The target is a globin domain-containing protein from Strongylidae, a family of parasitic nematodes. Its site is mostly helical, with flanking loops, and mixes hydrophobic and charged side chains.

Target sequence: MSSDTSYQGFKKGSGKKPADIRRHTVESLKVAPLGDGHHGRDFYKYFFTSHPEHRHFYKGAENYTGDDVAKSERFDKLGDAILLFVHVLANVCENESVYRAFVRRVMYEHFDRSIDPELWKPFWDYWMGFLESKGAALTAEQKQAWKEFGTVFNAECQAYLARMERPHA

The starting design is an 85-residue minibinder: DEEELIEELEEYEEEELEFLEEVKGGLDPDVRSMLVEVLKELFDKAKKKISPSLIRMFKKLLKAIKKVIKELIEEEEEEEEEEEE

Co-folded model of the target and the binder:
Amino acid sequence: MSSDTSYQGFKKGSGKKPADIRRHTVESLKVAPLGDGHHGRDFYKYFFTSHPEHRHFYKGAENYTGDDVAKSERFDKLGDAILLFVHVLANVCENESVYRAFVRRVMYEHFDRSIDPELWKPFWDYWMGFLESKGAALTAEQKQAWKEFGTVFNAECQAYLARMERPHA
Amino acid sequence: DEEELIEELEEYEEEELEFLEEVKGGLDPDVRSMLVEVLKELFDKAKKKISPSLIRMFKKLLKAIKKVIKELIEEEEEEEEEEEE
Repeated sequence: MSSDTSYQGFKKGSGKKPADIRRHTVESLKVAPLGDGHHGRDFYKYFFTSHPEHRHFYKGAENYTGDDVAKSERFDKLGDAILLFVHVLANVCENESVYRAFVRRVMYEHFDRSIDPELWKPFWDYWMGFLESKGAALTAEQKQAWKEFGTVFNAECQAYLARMERPHA
Repeated sequence: DEEELIEELEEYEEEELEFLEEVKGGLDPDVRSMLVEVLKELFDKAKKKISPSLIRMFKKLLKAIKKVIKELIEEEEEEEEEEEE
């Protein structure tokens, strides 16, 4: 009686449905293009402004306002990284195995293990709110695509962390 | 200088595309095609607003992509070995 409750047992969609997720997420990202300005840092500005209850996860920035974030070199680097990462994931999510492998790689190498897994659950809702703050008028299909994107992301993160915490690893 | 940074980025792009060609036999053709498309788009965008910090970020990303590709190839090899048993 094996249980996958921590992983949620997400069924891999058909190639057509993952292609819809890719199309909708990539199109919605047009308001936050790579290589133009500080869109990644803008996300952290939005995040710290709209959700100050989560600031404590960022040691040394627990009392930062959004304005402090907007001039921070630390969050410029973090923002560049997360924006680049999200663009890559959106472009590859059509293949779920590739998408999940990228999620695992980022968690292994660069994503701070101190970030509470519970923060990942609302994170992608915050991401959609950020895109809307940049001027996106997300359609119901785009919102559903980001929700599915985030559900698979969160499931893979939980599975990865569970494997890393196995006693005999 | 900006032109020098663009040349460096184009060198990275060429190296990554050559790697994808080198390993294409172990990679699903649709996966390879998708990665080539994504890489070309990312490099094209990076050239529009290039900086030394952007190049450093791309270098880390390209190393991560290579490791992901190798991981995917290894997973396929492991599945084939299990089926043959």

Nothing here has been tested at the bench: the structures and all effects on binding are a model's predictions.

The binder presents its second and third helices to the site. Helix 2 runs past target residues R22, L34, N91, V92 and V98, while helix 3 lies along A81, L84, V88, A101, F102, R104 and R105. Each step mutates the best design so far, which we call the template, and is compared with it.

## Step 1: S53R

If S53R is introduced, the predicted verdict for binding is improvement. The binder's S53, early in helix 3, has no steady partner. Arginine reaches the target's D76 and D80 to form salt bridges, hydrogen bonds to the backbone of G37 and packs against H38. A long, positive side chain plausibly suits this acidic patch. S53R enters the template.

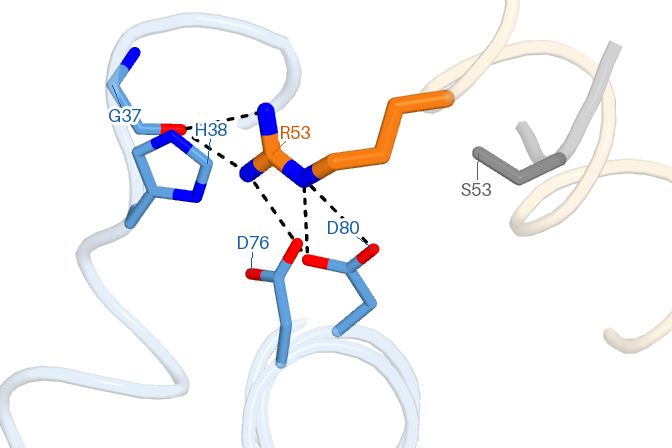
S53R with target residues G37, H38, D76 and D80, showing the old side chain in gray, the new one in orange and the target's residues in blue. The close-ups each come from a single predicted structure, whose polar contacts are dashed; a bond that most other predictions lack is treated as absent in the text.

## Step 2: L42Y

Relative to the template, L42Y makes an equivalent binder in the model. In helix 2, L42 only grazes the target's L34, V88 and N91, whereas tyrosine packs against L34. The binder's L35 also gains the target's F102, but its V38 loses N91 and V92. Gains and losses may cancel, and leucine stays.

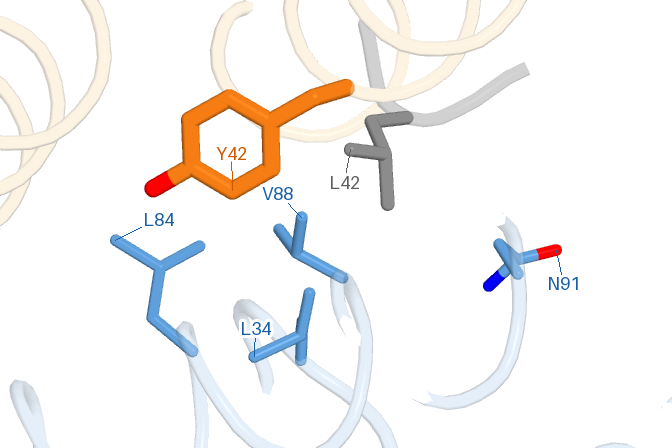
L42Y beside target residues L34, L84, V88 and N91.

## Step 3: L72Y

The L72Y variant is predicted to bind far less strongly than the template. L72, in helix 3, rests on the target's A101. Tyrosine instead lies against N95 and V98 and hydrogen bonds to N95. Meanwhile the binder's V31 and M34 both lose V98, and M34 loses N95. The large ring seems to displace helix 2 from its partners, a cost the new hydrogen bond does not repay. L72 is retained.

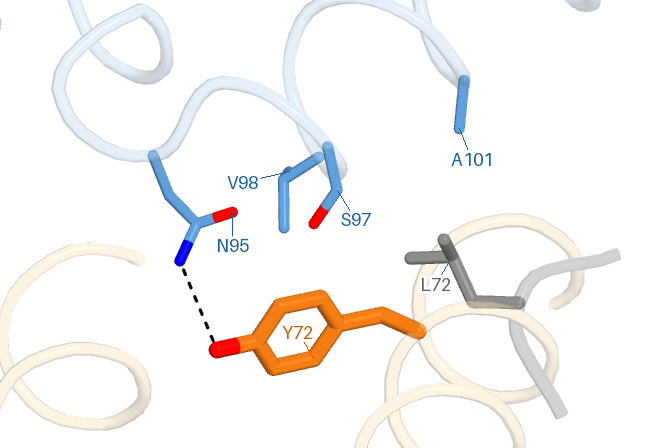
L72Y among target residues N95, S97, V98 and A101.

## Step 4: A64M

When you put A64M into the binder, predicted affinity for the target rises. Alanine, midway along helix 3, touches the target's F85; methionine packs against F102 and R105. Its flexible, nonpolar chain probably fills space that a methyl group leaves open, fitting against both an aromatic ring and the hydrocarbon stem of an arginine. The template now carries S53R/A64M.

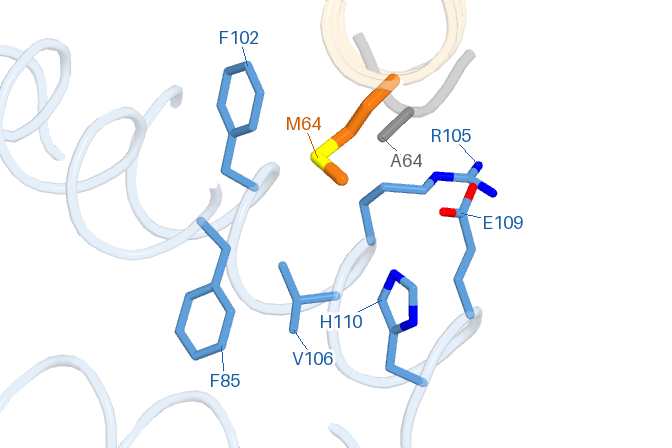
A64M with target residues F85, F102, R105, V106, E109 and H110.

## Step 5: L61W

With L61W, the computed verdict for binding is impairment. From helix 3, L61 packs on the target's L84 and V88. Tryptophan keeps both and adds F85, F102 and V106, while the binder's M64 picks up V106 and its L72 picks up V98. The contacts alone do not explain the decline, though the rigid ring may be too bulky to sit comfortably. The mutation is dropped.

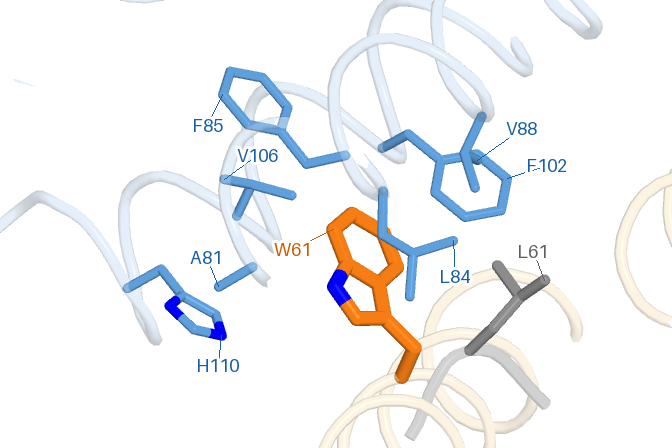
L61W with target residues A81, L84, F85, V88, F102, V106 and H110.

## Step 6: L54M

Compared with the template, L54M is expected to give an equivalent binder. Near the start of helix 3, leucine lies against G35 in a target loop; methionine only brushes L34 and G35. Close packing here apparently matters little. The template is unchanged.

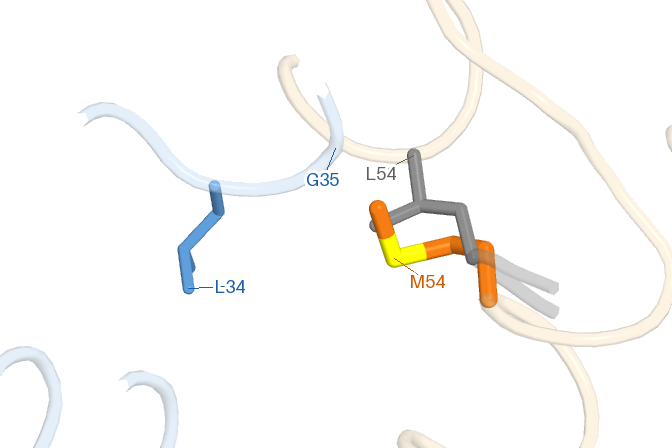
L54M next to target residues L34 and G35.

## Step 7: K67R

Assessed for binding to the target, the K67R variant is modelled as about as strong as the template. K67, in helix 3, forms a salt bridge with the target's E109 but also packs against R105, bringing positive charges close together. Arginine preserves that packing and the likely repulsion, and loses the bridge, which therefore seems dispensable. Lysine remains.

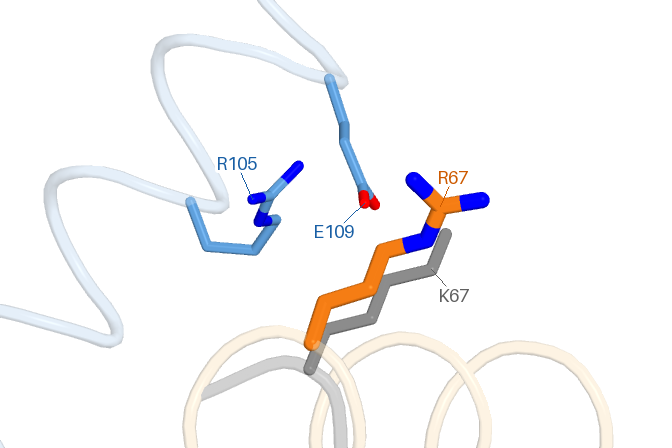
K67R facing target residues R105 and E109.

## Step 8: L61A

Put L61A into the binder, and predicted affinity falls. Alanine still touches the target's L84 but no longer reaches V88, probably leaving a hydrophobic gap. Together with step 5, this suggests that position 61 needs a side chain of intermediate size. We keep leucine.

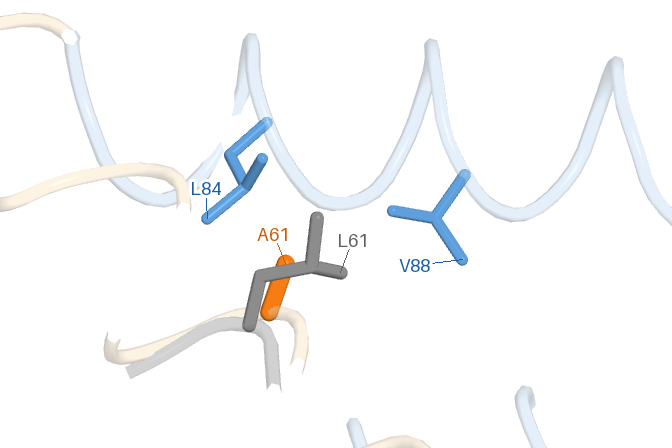
L61A with target residues L84 and V88.

## Step 9: V31D/S33K

If V31D/S33K is introduced, the model's verdict is impaired binding. Both positions lie early in helix 2. V31 packs on the target's V98, whereas aspartate leaves V98, lies against N95 and hydrogen bonds to N95 and S97. Position 33 has no stable target contact as serine or lysine. The lost hydrophobic contact could matter, as could an indirect effect of the lysine, but the pair does not let us separate them. Neither mutation is carried forward from this step.

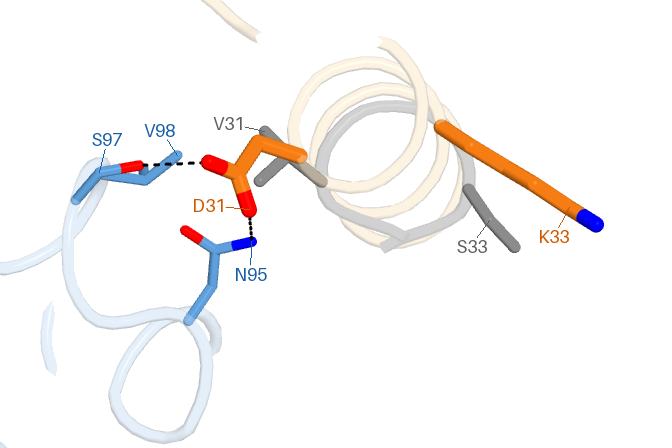
V31D/S33K with target residues N95, S97 and V98.

## Step 10: E71L/L72A

Relative to the template, E71L/L72A is predicted to make a far poorer binder. In the template, these helix 3 neighbors supply a salt bridge from E71 to the target's R105 and packing from L72 onto A101. The variant cannot be placed reliably on the target, so its contacts are unknown. Removing the charge, shrinking the leucine or both may be responsible. The pair is discarded.

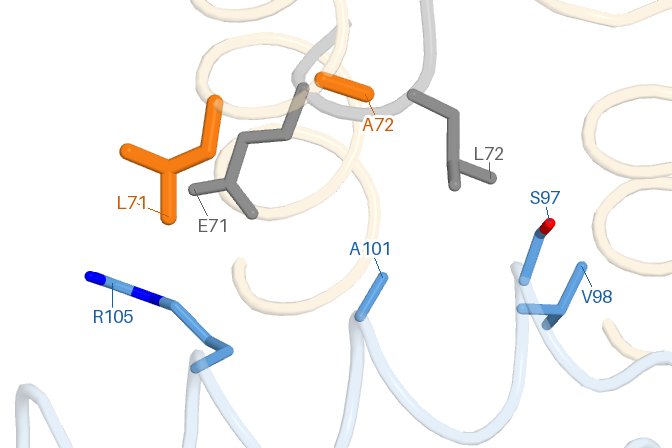
E71L/L72A with target residues S97, V98, A101 and R105.

## Step 11: E75A

The E75A variant is expected to bind about as strongly as the template. E75, late in helix 3, pairs with the target's R104, and alanine has no lasting contact. Salt bridges at an interface's edge often contribute little because water competes for the charges, which may be the case here. Glutamate stays.

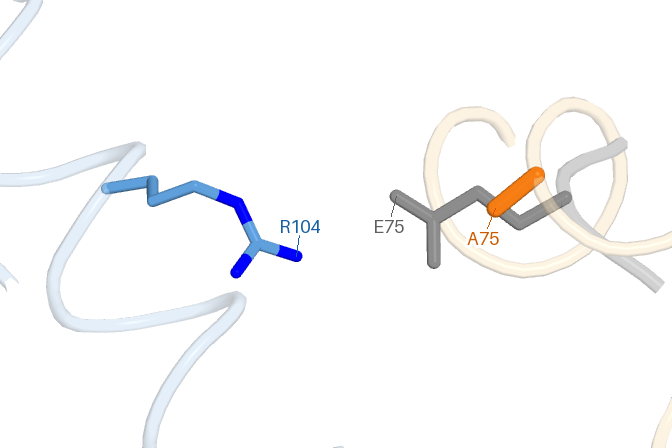
E75A opposite target residue R104.

## Step 12: E41Q

When you put E41Q into the binder, computed affinity holds. The salt bridge from this helix 2 position to the target's R22 becomes a hydrogen bond, and the binder's R53 gains packing on the target's H38. A neutral polar partner seems sufficient for R22, perhaps because the binder's E37 also pairs with it. The template keeps E41.

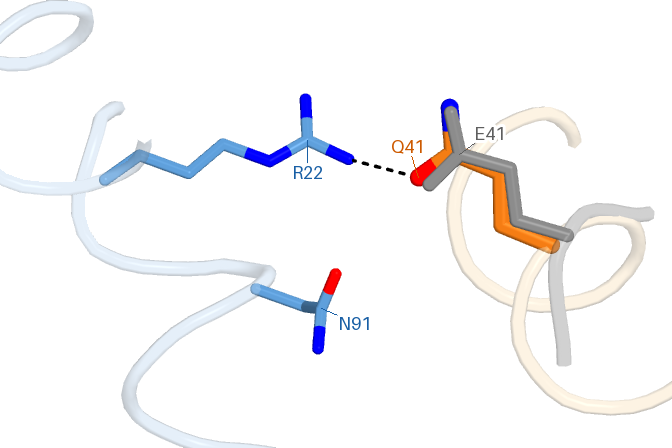
E41Q near target residues R22 and N91.

## Step 13: E76M

For E76M, the predicted verdict on binding is no change. Neither glutamate nor methionine engages the target steadily from this late position in helix 3. Elsewhere, the binder's M64 gains the target's V106, and its R53 loses a hydrogen bond to H38. A nonpolar side chain seems to offer little without a surface to cover, and the mutation is not adopted.

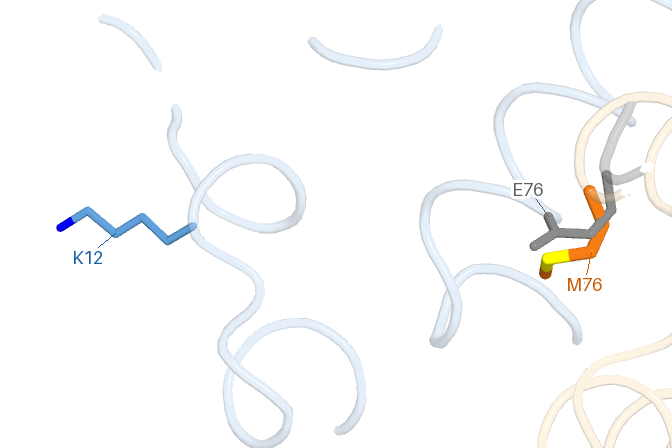
E76M shown with target residue K12.

## Step 14: L42W/R53N

Against the template, L42W/R53N yields an equivalent binder in the prediction. L42 hardly reaches the target's N91, while tryptophan packs on L34, H87, V88 and N91, although the binder's V38 loses V92. Asparagine at 53 gives up the salt bridges to the target's D76 and D80 and the hydrogen bond to H38, only skimming G35, G37 and D80. The binder's R56 now pairs with D80.

The added packing and substitute bridge may offset the loss of arginine, but neither mutation is tested alone. L42 and R53 remain.

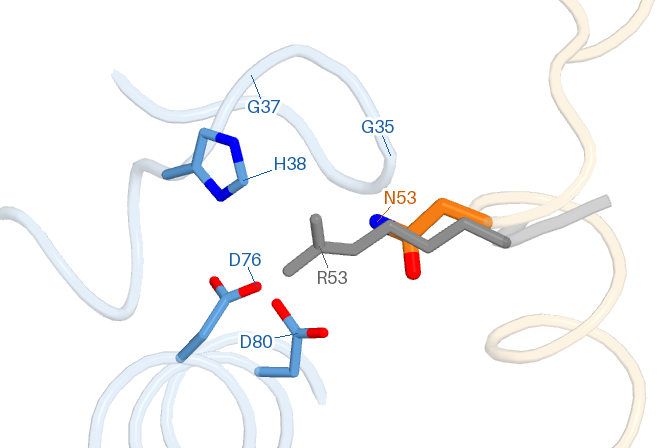
R53N with target residues G35, G37, H38, D76 and D80.

## Step 15: V68H

In the model, the V68H variant binds far less strongly than the template. V68, in helix 3, nestles against the target's A101, F102 and R105. With histidine, no trustworthy binding arrangement emerges. A larger, polar ring probably cannot fit this close, largely nonpolar space. Valine is retained.

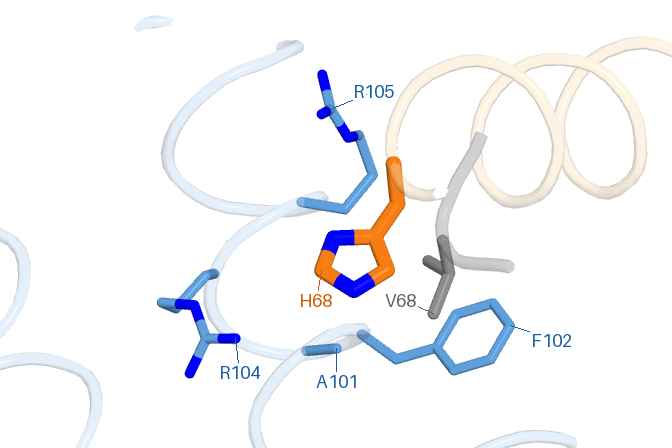
V68H with target residues A101, F102, R104 and R105.

## Step 16: V31D/K67P

When you put V31D/K67P into the binder, predicted affinity rises. D31 again hydrogen bonds to the target's N95 and S97, but this time preserves valine's packing on V98. Nearby, the binder's D30 gains a backbone hydrogen bond to N95, and its L35 packs on V98 and F102.

Proline at 67 still packs on the target's R105 without placing a positive charge beside it. The salt bridges from the binder's K67 to E109 and from its E71 to R105 are lost. Relief of repulsion may help, and proline, which tends to bend helices, may alter the fit. Since V31D also appears in the weaker variant of step 9 and neither mutation is tested alone, the credit belongs to the pair. Both enter the template.

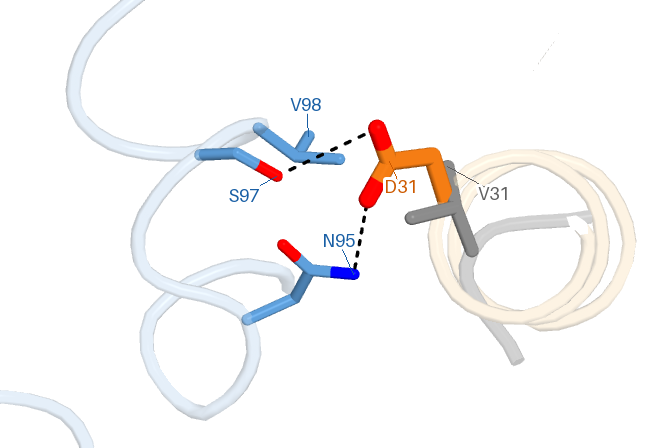
V31D with target residues N95, S97 and V98.

## The resulting design

The best design overall is V31D/S53R/A64M/K67P. It is predicted to bind far better than the starting design, and its interface is modelled with confidence.

Final sequence: DEEELIEELEEYEEEELEFLEEVKGGLDPDDRSMLVEVLKELFDKAKKKISPRLIRMFKKLLKMIKPVIKELIEEEEEEEEEEEE

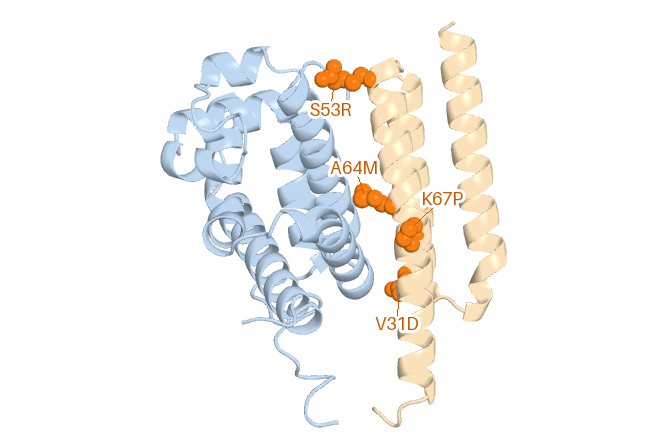
The whole final complex, with the target in pale blue, the binder in pale orange and side chains that differ from the start as orange spheres.

## What this target wants

The predictions favor a well-fitted nonpolar face on binder helix 3: leucine at 61 against the target's L84 and V88, methionine at 64 by R105, compact valine at 68 against A101 and F102, and leucine at 72 by V98 and A101. From helix 2, the binder's M34, L35 and V38 extend this packing across the target's V92, V98 and F102.

Around that face, they favor arginine at binder position 53 for the target's D76 and D80. They also favor D31, hydrogen bonding to the target's N95 and S97, in combination with uncharged P67 beside R105. Binder positions 41, 42, 54, 75 and 76 tolerate the substitutions tried, without predicted gain.

The models argue against large rings at binder positions 61, 68 and 72, alanine at 61, and the pairs E71L/L72A and V31D/S33K. On this surface, a side chain's fit appears to matter more than how many target residues it touches.